The target is the blue (type 1) copper domain-containing protein from Vulcanimicrobiota bacterium.

Target sequence: MRKYLGALALLLTACTAGGIPSSSGGGGGGVTINISLSQFGPHSTPYGQSGGFSPSVTTVSVGTQLHFTNIDNFCCHTATLIPNATSFPSGSPFTQKATQPSGSTLSGGFSSGALQPNASSQTITADQPGTYLYGCYFHYGAPMRAAIVVQ

Starting binder: DSDLKDYFNQMFKEMQEMADYFLKKGDLEKLMKLLQAKHNAFSQYILKKIENDDENSEDVTKYMEKFNHKYFSLYKLVEKRKKQ

Backbone model:
């Protein structure tokens, strides 16, 4: 069971390219980024230390529809854009509370808002080429931050 | 704020006491379940404080970071012990 739990976590990661049969939120098509502070530990990226999101760097094409799903069994995580960042800031960059969903595009700025266990975000469109750094409003320094590359 | 500080101190102390007790007993599965429940309770409390604008945002961030650091250090310890 212990070894197979690790394999199950890998299967969840492998489902990011397709519609995960998750809750009713909006997980049909598109790309899912899974959120778990307990499962997704620190990873080095070109942008600094990532954590809490899988994949650590998500590469998609322009037009891809994305959503975030909290797969932890505890409250709460967000995926919130870090504006104008080329690498992860050392301290939390979030000066405005990000508990409510906002935005629908990567370039326009977005937050999933506070996602309860098993909840999924609104759809966020990868609307422009570029690198978008984002993190959790609550757990940024754990580390809980990652990147989306749109090409 | 005294309410946030008092709740943090209580929950932090309870996590350490549970860890001391259940690590000594070797009941790692129960410890992990109780630690996860404590984390959820604290996080729900924090969310309500933020949504109600009841607390200074710097204080909320400070206590959340301290709580998370403790929780994940214990989580990693439990995971290490399970692999022995």
């Amino acid at each position: 069971m212990r070894k197979y739990l690790g394999a199950l976590a890998l299967l969840l990661t492998a489902c990011t390219a397709g519609g995960i049969p998750s809750s009713s939120g909006g997980g049909g098509g598109g790309v899912t980024i899974n959120i778990s502070l307990s499962q997704f530990g620190p990873h080095s990226t070109p942008y600094g230390q990532s954590g809490g999101f899988s994949p650590s760097v998500t590469t998609v094409s322009v037009g891809t529809q994305l959503h975030f799903t909290n797969i932890d069994n505890f409250c709460c995580h967000t995926a919130t854009l870090i504006p104008n960042a080329t690498s992860f800031p050392s301290g939390s960059p979030f000066t405005q509370k990000a508990t409510q969903p906002s935005g629908s595009t990567l370039s326009g700025g977005f937050s999933s808002g506070a996602l309860q266990p098993n909840a999924s975000s609104q759809t966020i469109t990868a609307d422009q080429p570029g690198t978008y750094l984002y993190g959790c409003y609550f757990h940024y320094g754990a580390p809980m931050r990652a990147a989306i590359v749109v090409q | 704020d005294s309410d946030l500080k008092d709740y943090f101190n209580q929950m932090f102390k309870e996590m350490q006491e549970m860890a001391d007790y259940f690590l000594k007993k070797g009941d790692l599965e129960k410890l992990m379940k109780l630690l996860q429940a404590k984390h959820n309770a604290f996080s729900q409390y924090i969310l309500k404080k933020i949504e109600n604008d009841d607390e200074n945002s710097e204080d909320v961030t400070k206590y959340m970071e301290k709580f998370n650091h403790k929780y994940f250090s214990l989580y990693k310890l439990v995971e290490k012990r399970k692999k022995q």

All structures and binding outcomes here are computed predictions, not laboratory measurements.

## Design 1: N40L and L47V

Q: Should I prioritize N40L with L47V when choosing which binders to make?

A: No, predicted binding falls relative to the starting binder, which remains the template (the best design so far). On the binder's second helix, N40 hydrogen-bonds to the backbone of target C75, and L47 rests against target C75, T99 and A114. Leucine cannot make that bond and valine has less reach, but the variant has no reliable pose, and neither change can be singled out.

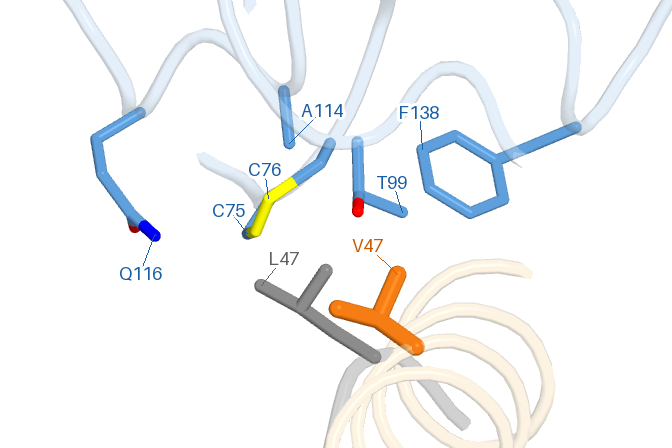
L47V near target C75, T99 and A114, with the old side chain gray, the new one orange and target residues blue. Here and below, any dashes link polar atoms that lie close in one sampled model; the text goes by what most predictions agree on, which may be fewer bonds.

## Design 2: L47E

Q: Does the L47E variant gain or lose affinity for the target?

A: It is predicted to lose affinity. No dependable pose emerges, but a charged glutamate is probably a poor substitute for leucine against the largely nonpolar patch at target C75 and A114.

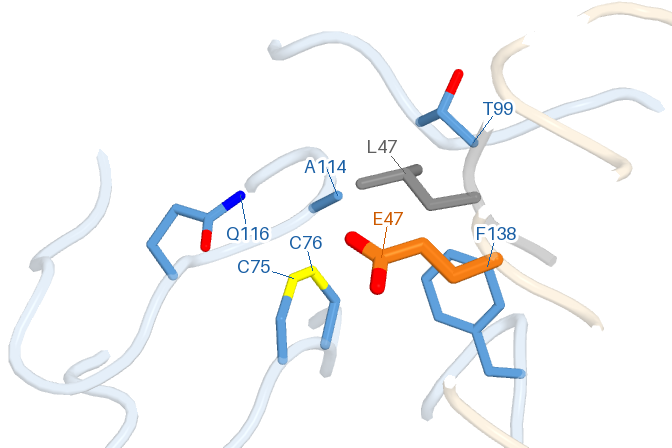
L47E beside target C75, T99 and A114.

## Design 3: Q44K

Q: Does Q44K affect how the binder binds the target?

A: It seems to: modelled binding weakens. Binder Q44, on helix 2, touches target C75 and hydrogen-bonds to target Q116. Lysine adds charge and cannot accept a hydrogen bond, which may matter, though its placement is too uncertain to tell.

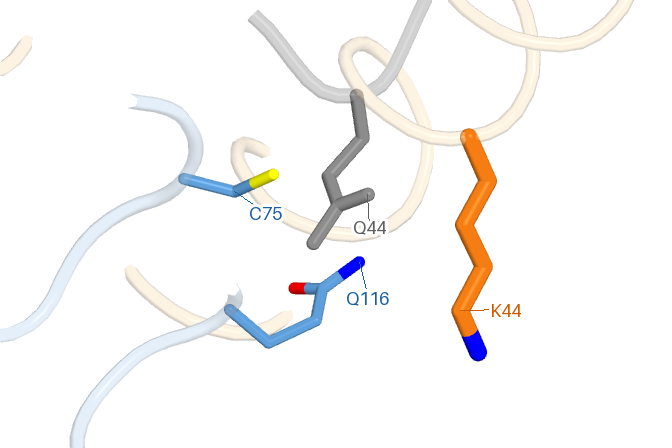
Q44K with target C75 and Q116.

## Design 4: L47A

Q: Is binding increased, decreased or unchanged by L47A?

A: Decreased, in the prediction. The variant finds no convincing pose. Alanine is nonpolar but presumably too small to cover target C75, T99 and A114 as leucine does.

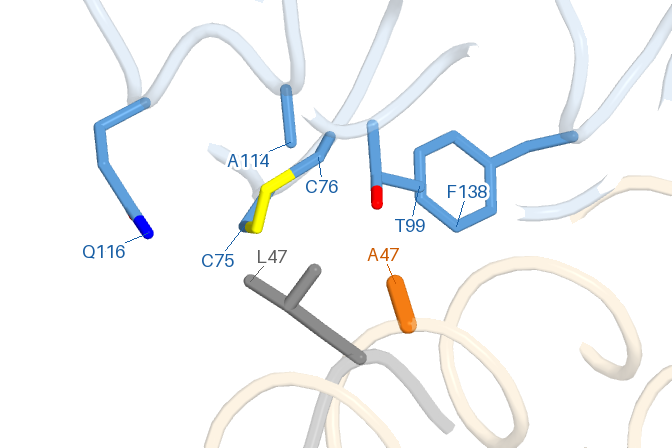
L47A near target C75, T99 and A114.

## Design 5: L47M

Q: Should I prioritize L47M?

A: No, expected binding falls, again without a trustworthy pose. Methionine is nonpolar and close to leucine in size, but unbranched and more flexible. Together, the changes here suggest that leucine's particular shape matters.

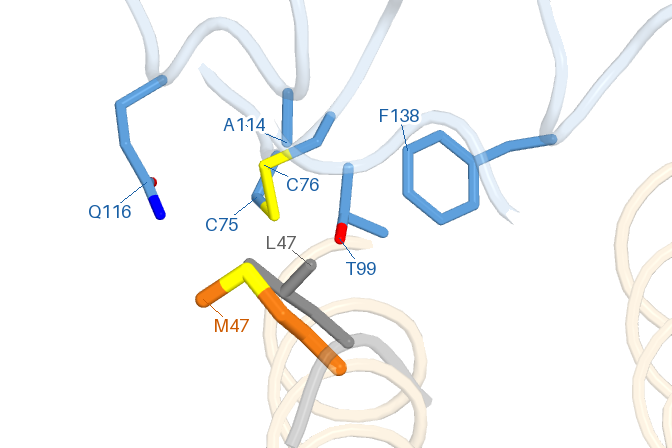
L47M laid onto the earlier design's pose, near target C75, T99 and A114.

## Design 6: T61Q

Q: Does T61Q gain or lose affinity?

A: It gains predicted affinity and becomes the template. On helix 3, binder T61 has no consistent contact, while the longer glutamine just brushes target S92, F94 and Y137. Binder I50 also trades target K97 for Q96. Extra reach may help, though such light contacts explain little.

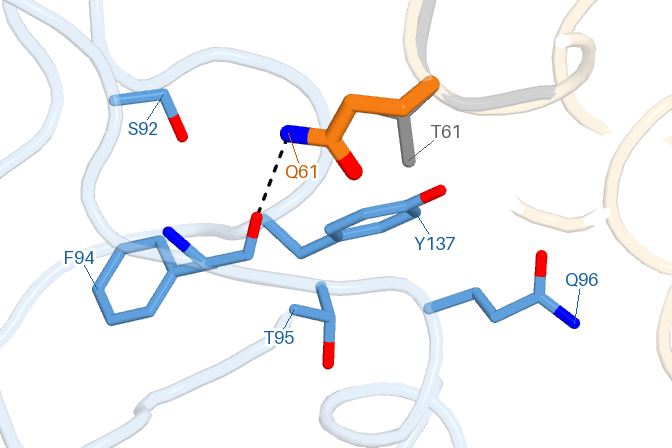
T61Q near target S92, F94 and Y137, with the old binder laid onto the new pose.

## Design 7: E55Q

Q: Does E55Q affect binding?

A: It doesn't appear to in the prediction, so the template keeps E55. Both side chains only graze target Q96 from the binder's loop, where the charge seems to matter little.

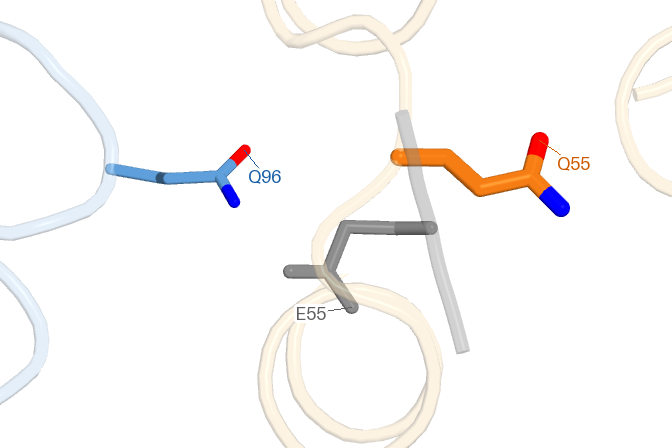
E55Q beside target Q96.

## Design 8: S43T and M64L

Q: How would you classify the effect of S43T with M64L?

A: Predicted binding is greatly increased, and both changes enter the template. On binder helix 2, serine packs against target C75, while threonine, with its extra methyl group, also meets target C76 and F138. On helix 3, leucine keeps methionine's contacts with target Y137 and F138. Snugger packing around these aromatic rings is plausible, but the credit belongs to the pair.

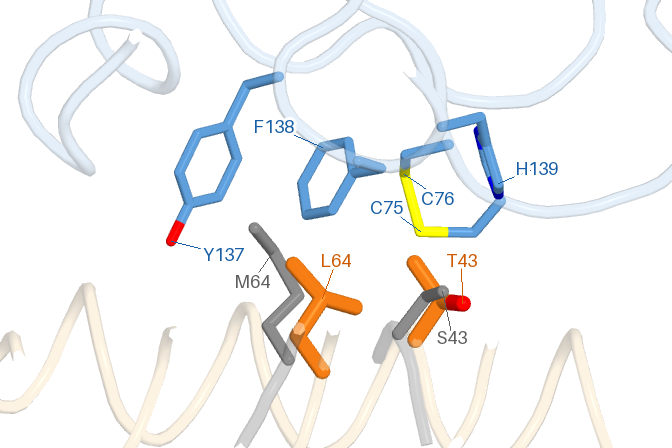
S43T and M64L with target C75, C76, Y137 and F138.

## Design 9: S57N

Q: Is S57N a change to prioritize?

A: Yes, computed binding rises, and N57 joins the template. Serine at this helix 3 position simply rests on target Q96. Asparagine hydrogen-bonds to the target's F94 and T95 backbone and to Y137, and packs along target T95 to K97. Its amide both donates and accepts hydrogen bonds, which likely suits this loop's exposed backbone.

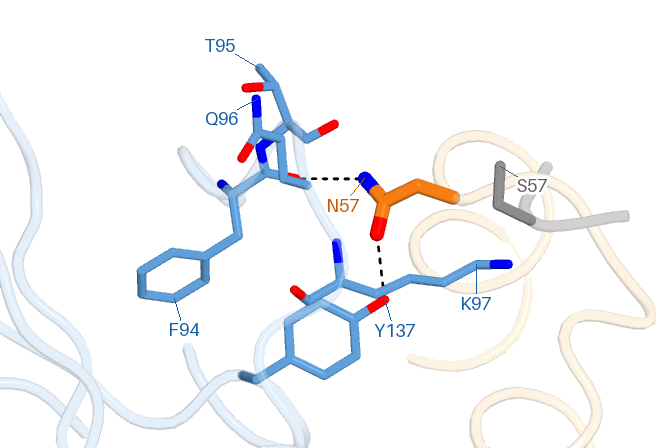
S57N among target F94, T95, Q96, K97 and Y137.

## Design 10: N40F

Q: Does the N40F variant gain or lose affinity?

A: It loses affinity in the model. Phenylalanine lies against target F74 and C75 but gives up asparagine's bond to the C75 backbone. The salt bridge from binder D53 to target K97 and the bond from binder Q61 to target S92 also disappear. Added bulk apparently cannot replace a well-placed polar group.

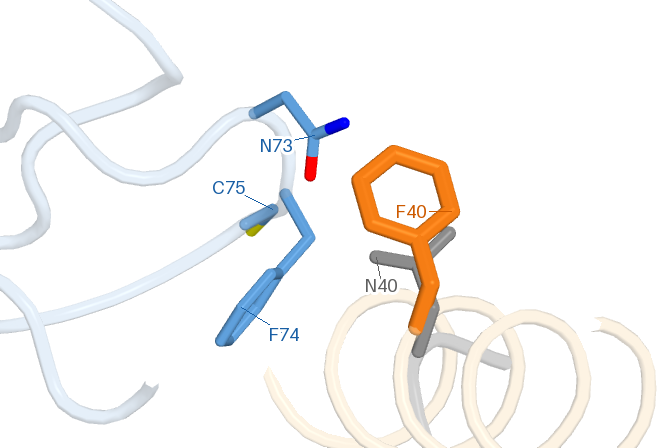
N40F beside target N73, F74 and C75.

## Design 11: H39E

Q: Does H39E affect binding?

A: It seems to: predicted binding weakens. Like histidine, glutamate on binder helix 2 touches target F74 and H139 and hydrogen-bonds to H139. However, the pose shifts: binder T43 gains bonds to the target backbone, while binder I50 and D53 lose target K97. A negative charge may sit poorly among these rings.

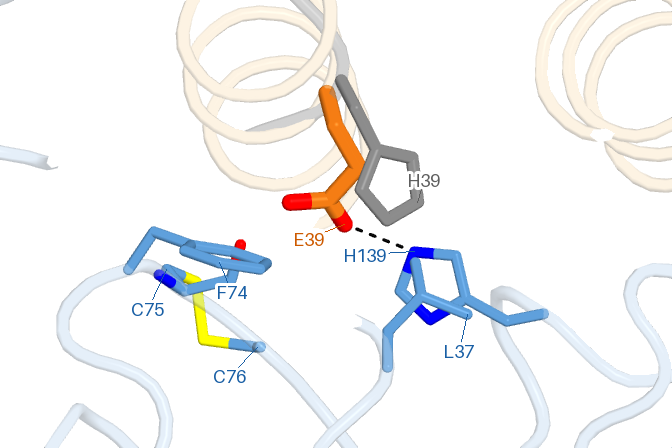
H39E near target F74 and H139, with the old binder laid onto the new pose.

## Design 12: I50K

Q: Is binding increased, decreased or unchanged by I50K?

A: Sharply decreased, by prediction. Binder I50, on helix 2, nestles against target K97, T99 and Y137, whereas lysine only skims target Q96. Binder D53 loses its salt bridge, and binder N57 its bond to target Y137. Losing nonpolar packing while placing a positive charge near target K97 probably unsettles this whole region.

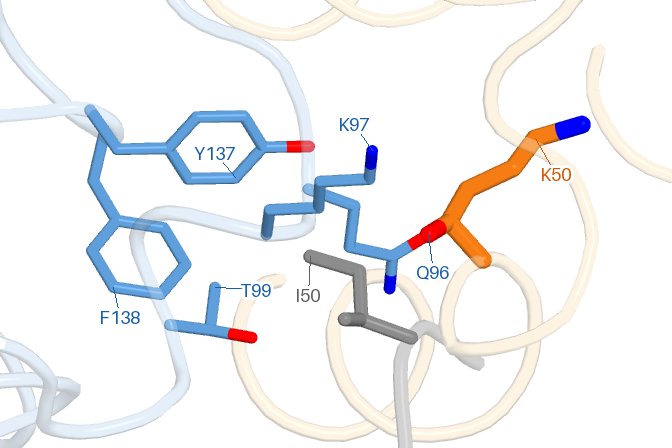
I50K with target Q96, K97, T99 and Y137.

## Design 13: H39M

Q: Should H39M be a priority?

A: Yes, modelled binding rises, making this the template. Methionine packs against target H139, without histidine's hydrogen bond or its contact with target F74. The pose shifts, and binder T43 now bonds to H139, though binder L47 and I50 lose target T99. Given the glutamate result, an uncharged, flexible side chain seems more useful here than the hydrogen bond.

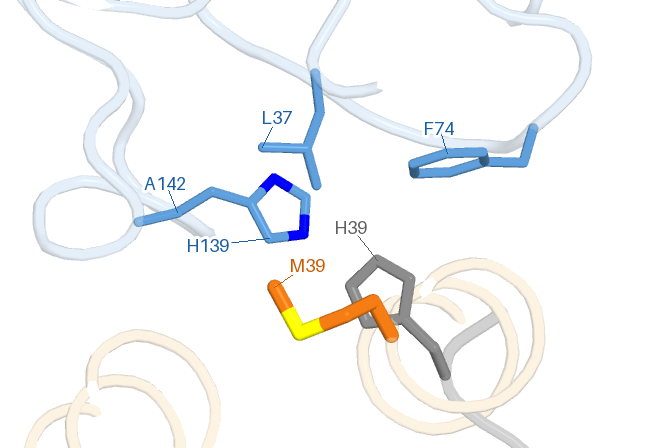
H39M near target F74 and H139.

## Design 14: Q36Y

Q: Does Q36Y gain or lose affinity?

A: It is expected to gain affinity, and Y36 is carried forward. Glutamine on binder helix 2 touches only target S38. Tyrosine spreads across target L37, S38 and F74 and hydrogen-bonds to target D72. Binder M39 and T43 also pick up target F74. The broad ring likely helps by covering this partly nonpolar surface.

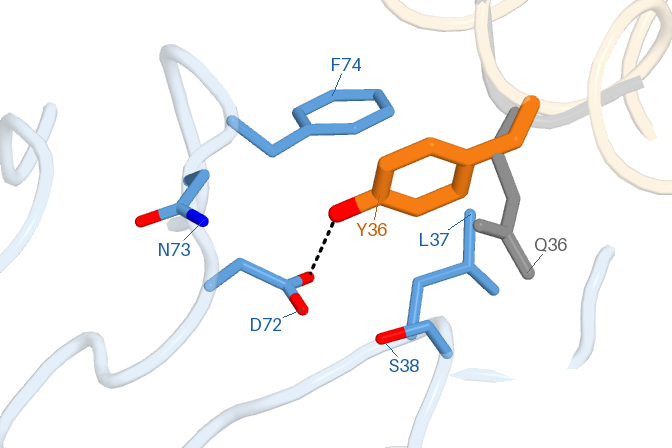
Q36Y with target L37, S38, D72 and F74.

## Design 15: L64F and E65I

Q: Do L64F and E65I together affect binding?

A: They seem to: computed binding weakens. On binder helix 3, phenylalanine keeps leucine's contact with target F138 and adds H139. Isoleucine loses glutamate's packing against target G91 and S92 and its bond to the S92 backbone. Crowding at 64 or lost contact at 65 could be responsible, and this design cannot separate them.

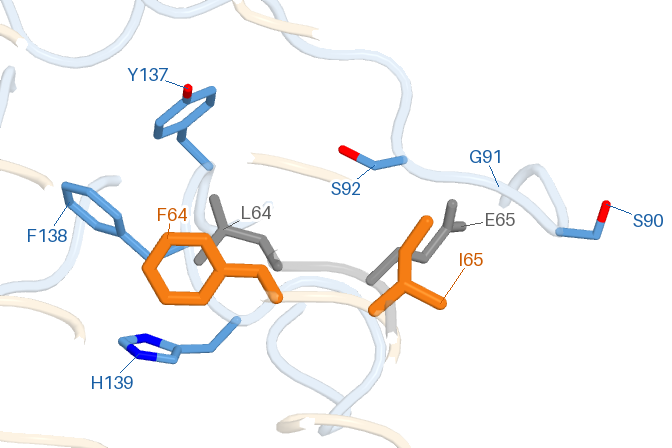
L64F and E65I near target G91, S92, F138 and H139.

## Design 16: Y71H

Q: How would you classify the effect of Y71H?

A: Predicted binding is decreased. On binder helix 3, histidine keeps tyrosine's contacts with target L37 and A142 and even adds a bond to the A142 backbone. However, binder M39 and T43 lose target F74. A smaller, more polar ring may cover this nonpolar spot less well.

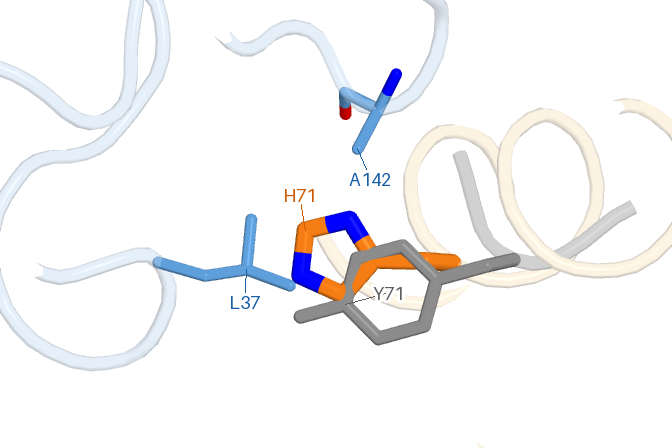
Y71H beside target L37 and A142.

## Design 17: Y36W and N56D

Q: Should I prioritize Y36W with N56D?

A: There is no particular reason to; expected binding is about the same, and the template stands. Tryptophan keeps target S38 and F74 but lacks tyrosine's contacts with target L37 and D72. In the binder's loop, residue 56 only grazes target K97 either way. A large ring may suffice at 36, though the changes could offset each other.

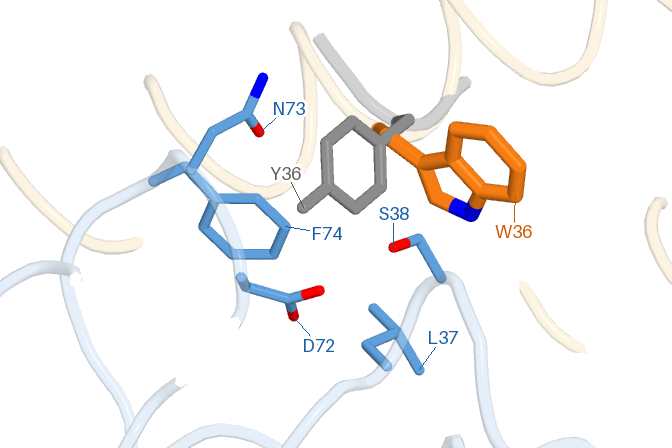
Y36W near target L37, S38, D72 and F74.

## Design 18: Y71W

Q: Does Y71W gain or lose affinity?

A: Neither; predicted affinity is essentially unchanged, so Y71 stays. Tryptophan also rests on target L37 and A142. Binder M39 and T43 lose target F74 here too, so that loss alone does not explain histidine's result. Ring size and nonpolar character seem likelier factors.

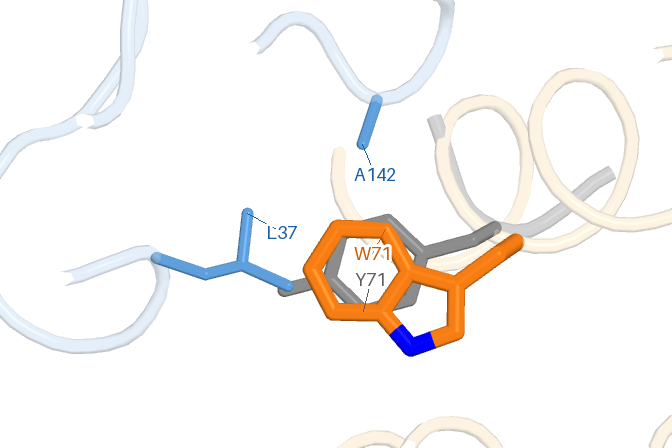
Y71W beside target L37 and A142.

## Design 19: E65Q

Q: Does E65Q affect binding?

A: It doesn't appear to in the model, and the template keeps E65. Glutamine only brushes target S90 to S92, without glutamate's bond to the S92 backbone. Neither that bond nor the charge seems essential.

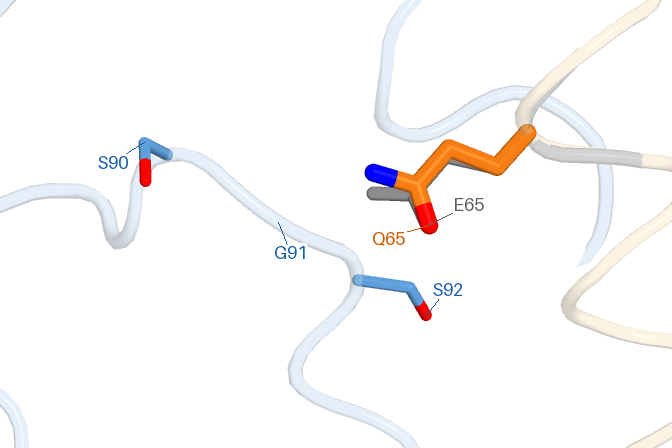
E65Q with target S90, G91 and S92.

## What this target wants

Design 14 is the best overall, with far better predicted binding than the start. It carries Q36Y, H39M, S43T, S57N, T61Q and M64L.

Final binder: DSDLKDYFNQMFKEMQEMADYFLKKGDLEKLMKLLYAKMNAFTQYILKKIENDDENNEDVQKYLEKFNHKYFSLYKLVEKRKKQ

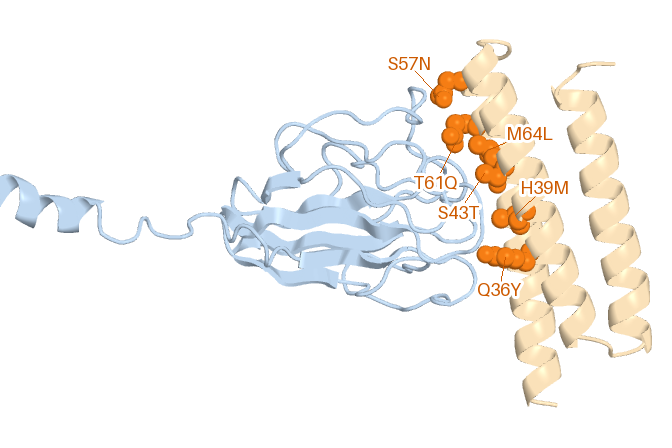
The final complex, with the target pale blue, the binder pale orange and side chains that differ from the start as orange spheres.

The predictions favor nonpolar packing along binder helix 2: a large aromatic at 36 over target F74, methionine at 39 against target H139, leucine specifically at 47, and isoleucine at 50 against target K97, T99 and Y137. Binder T43 and L64, supported only as a pair, flank target F138. On helix 3, a large aromatic at 71 covers target L37 and A142.

They also favor neutral amides: binder N40 and Q44 by target C75, N57 along the target's F94 to K97 backbone, and Q61 reaching target S92 and Y137. Binder positions 55 and 65 tolerate either glutamate or glutamine.

The predictions argue against glutamate at binder 39 or 47, lysine at 44 or 50, phenylalanine at 40, histidine at 71, and L64F combined with E65I. An added hydrogen bond alone does not ensure better predicted binding.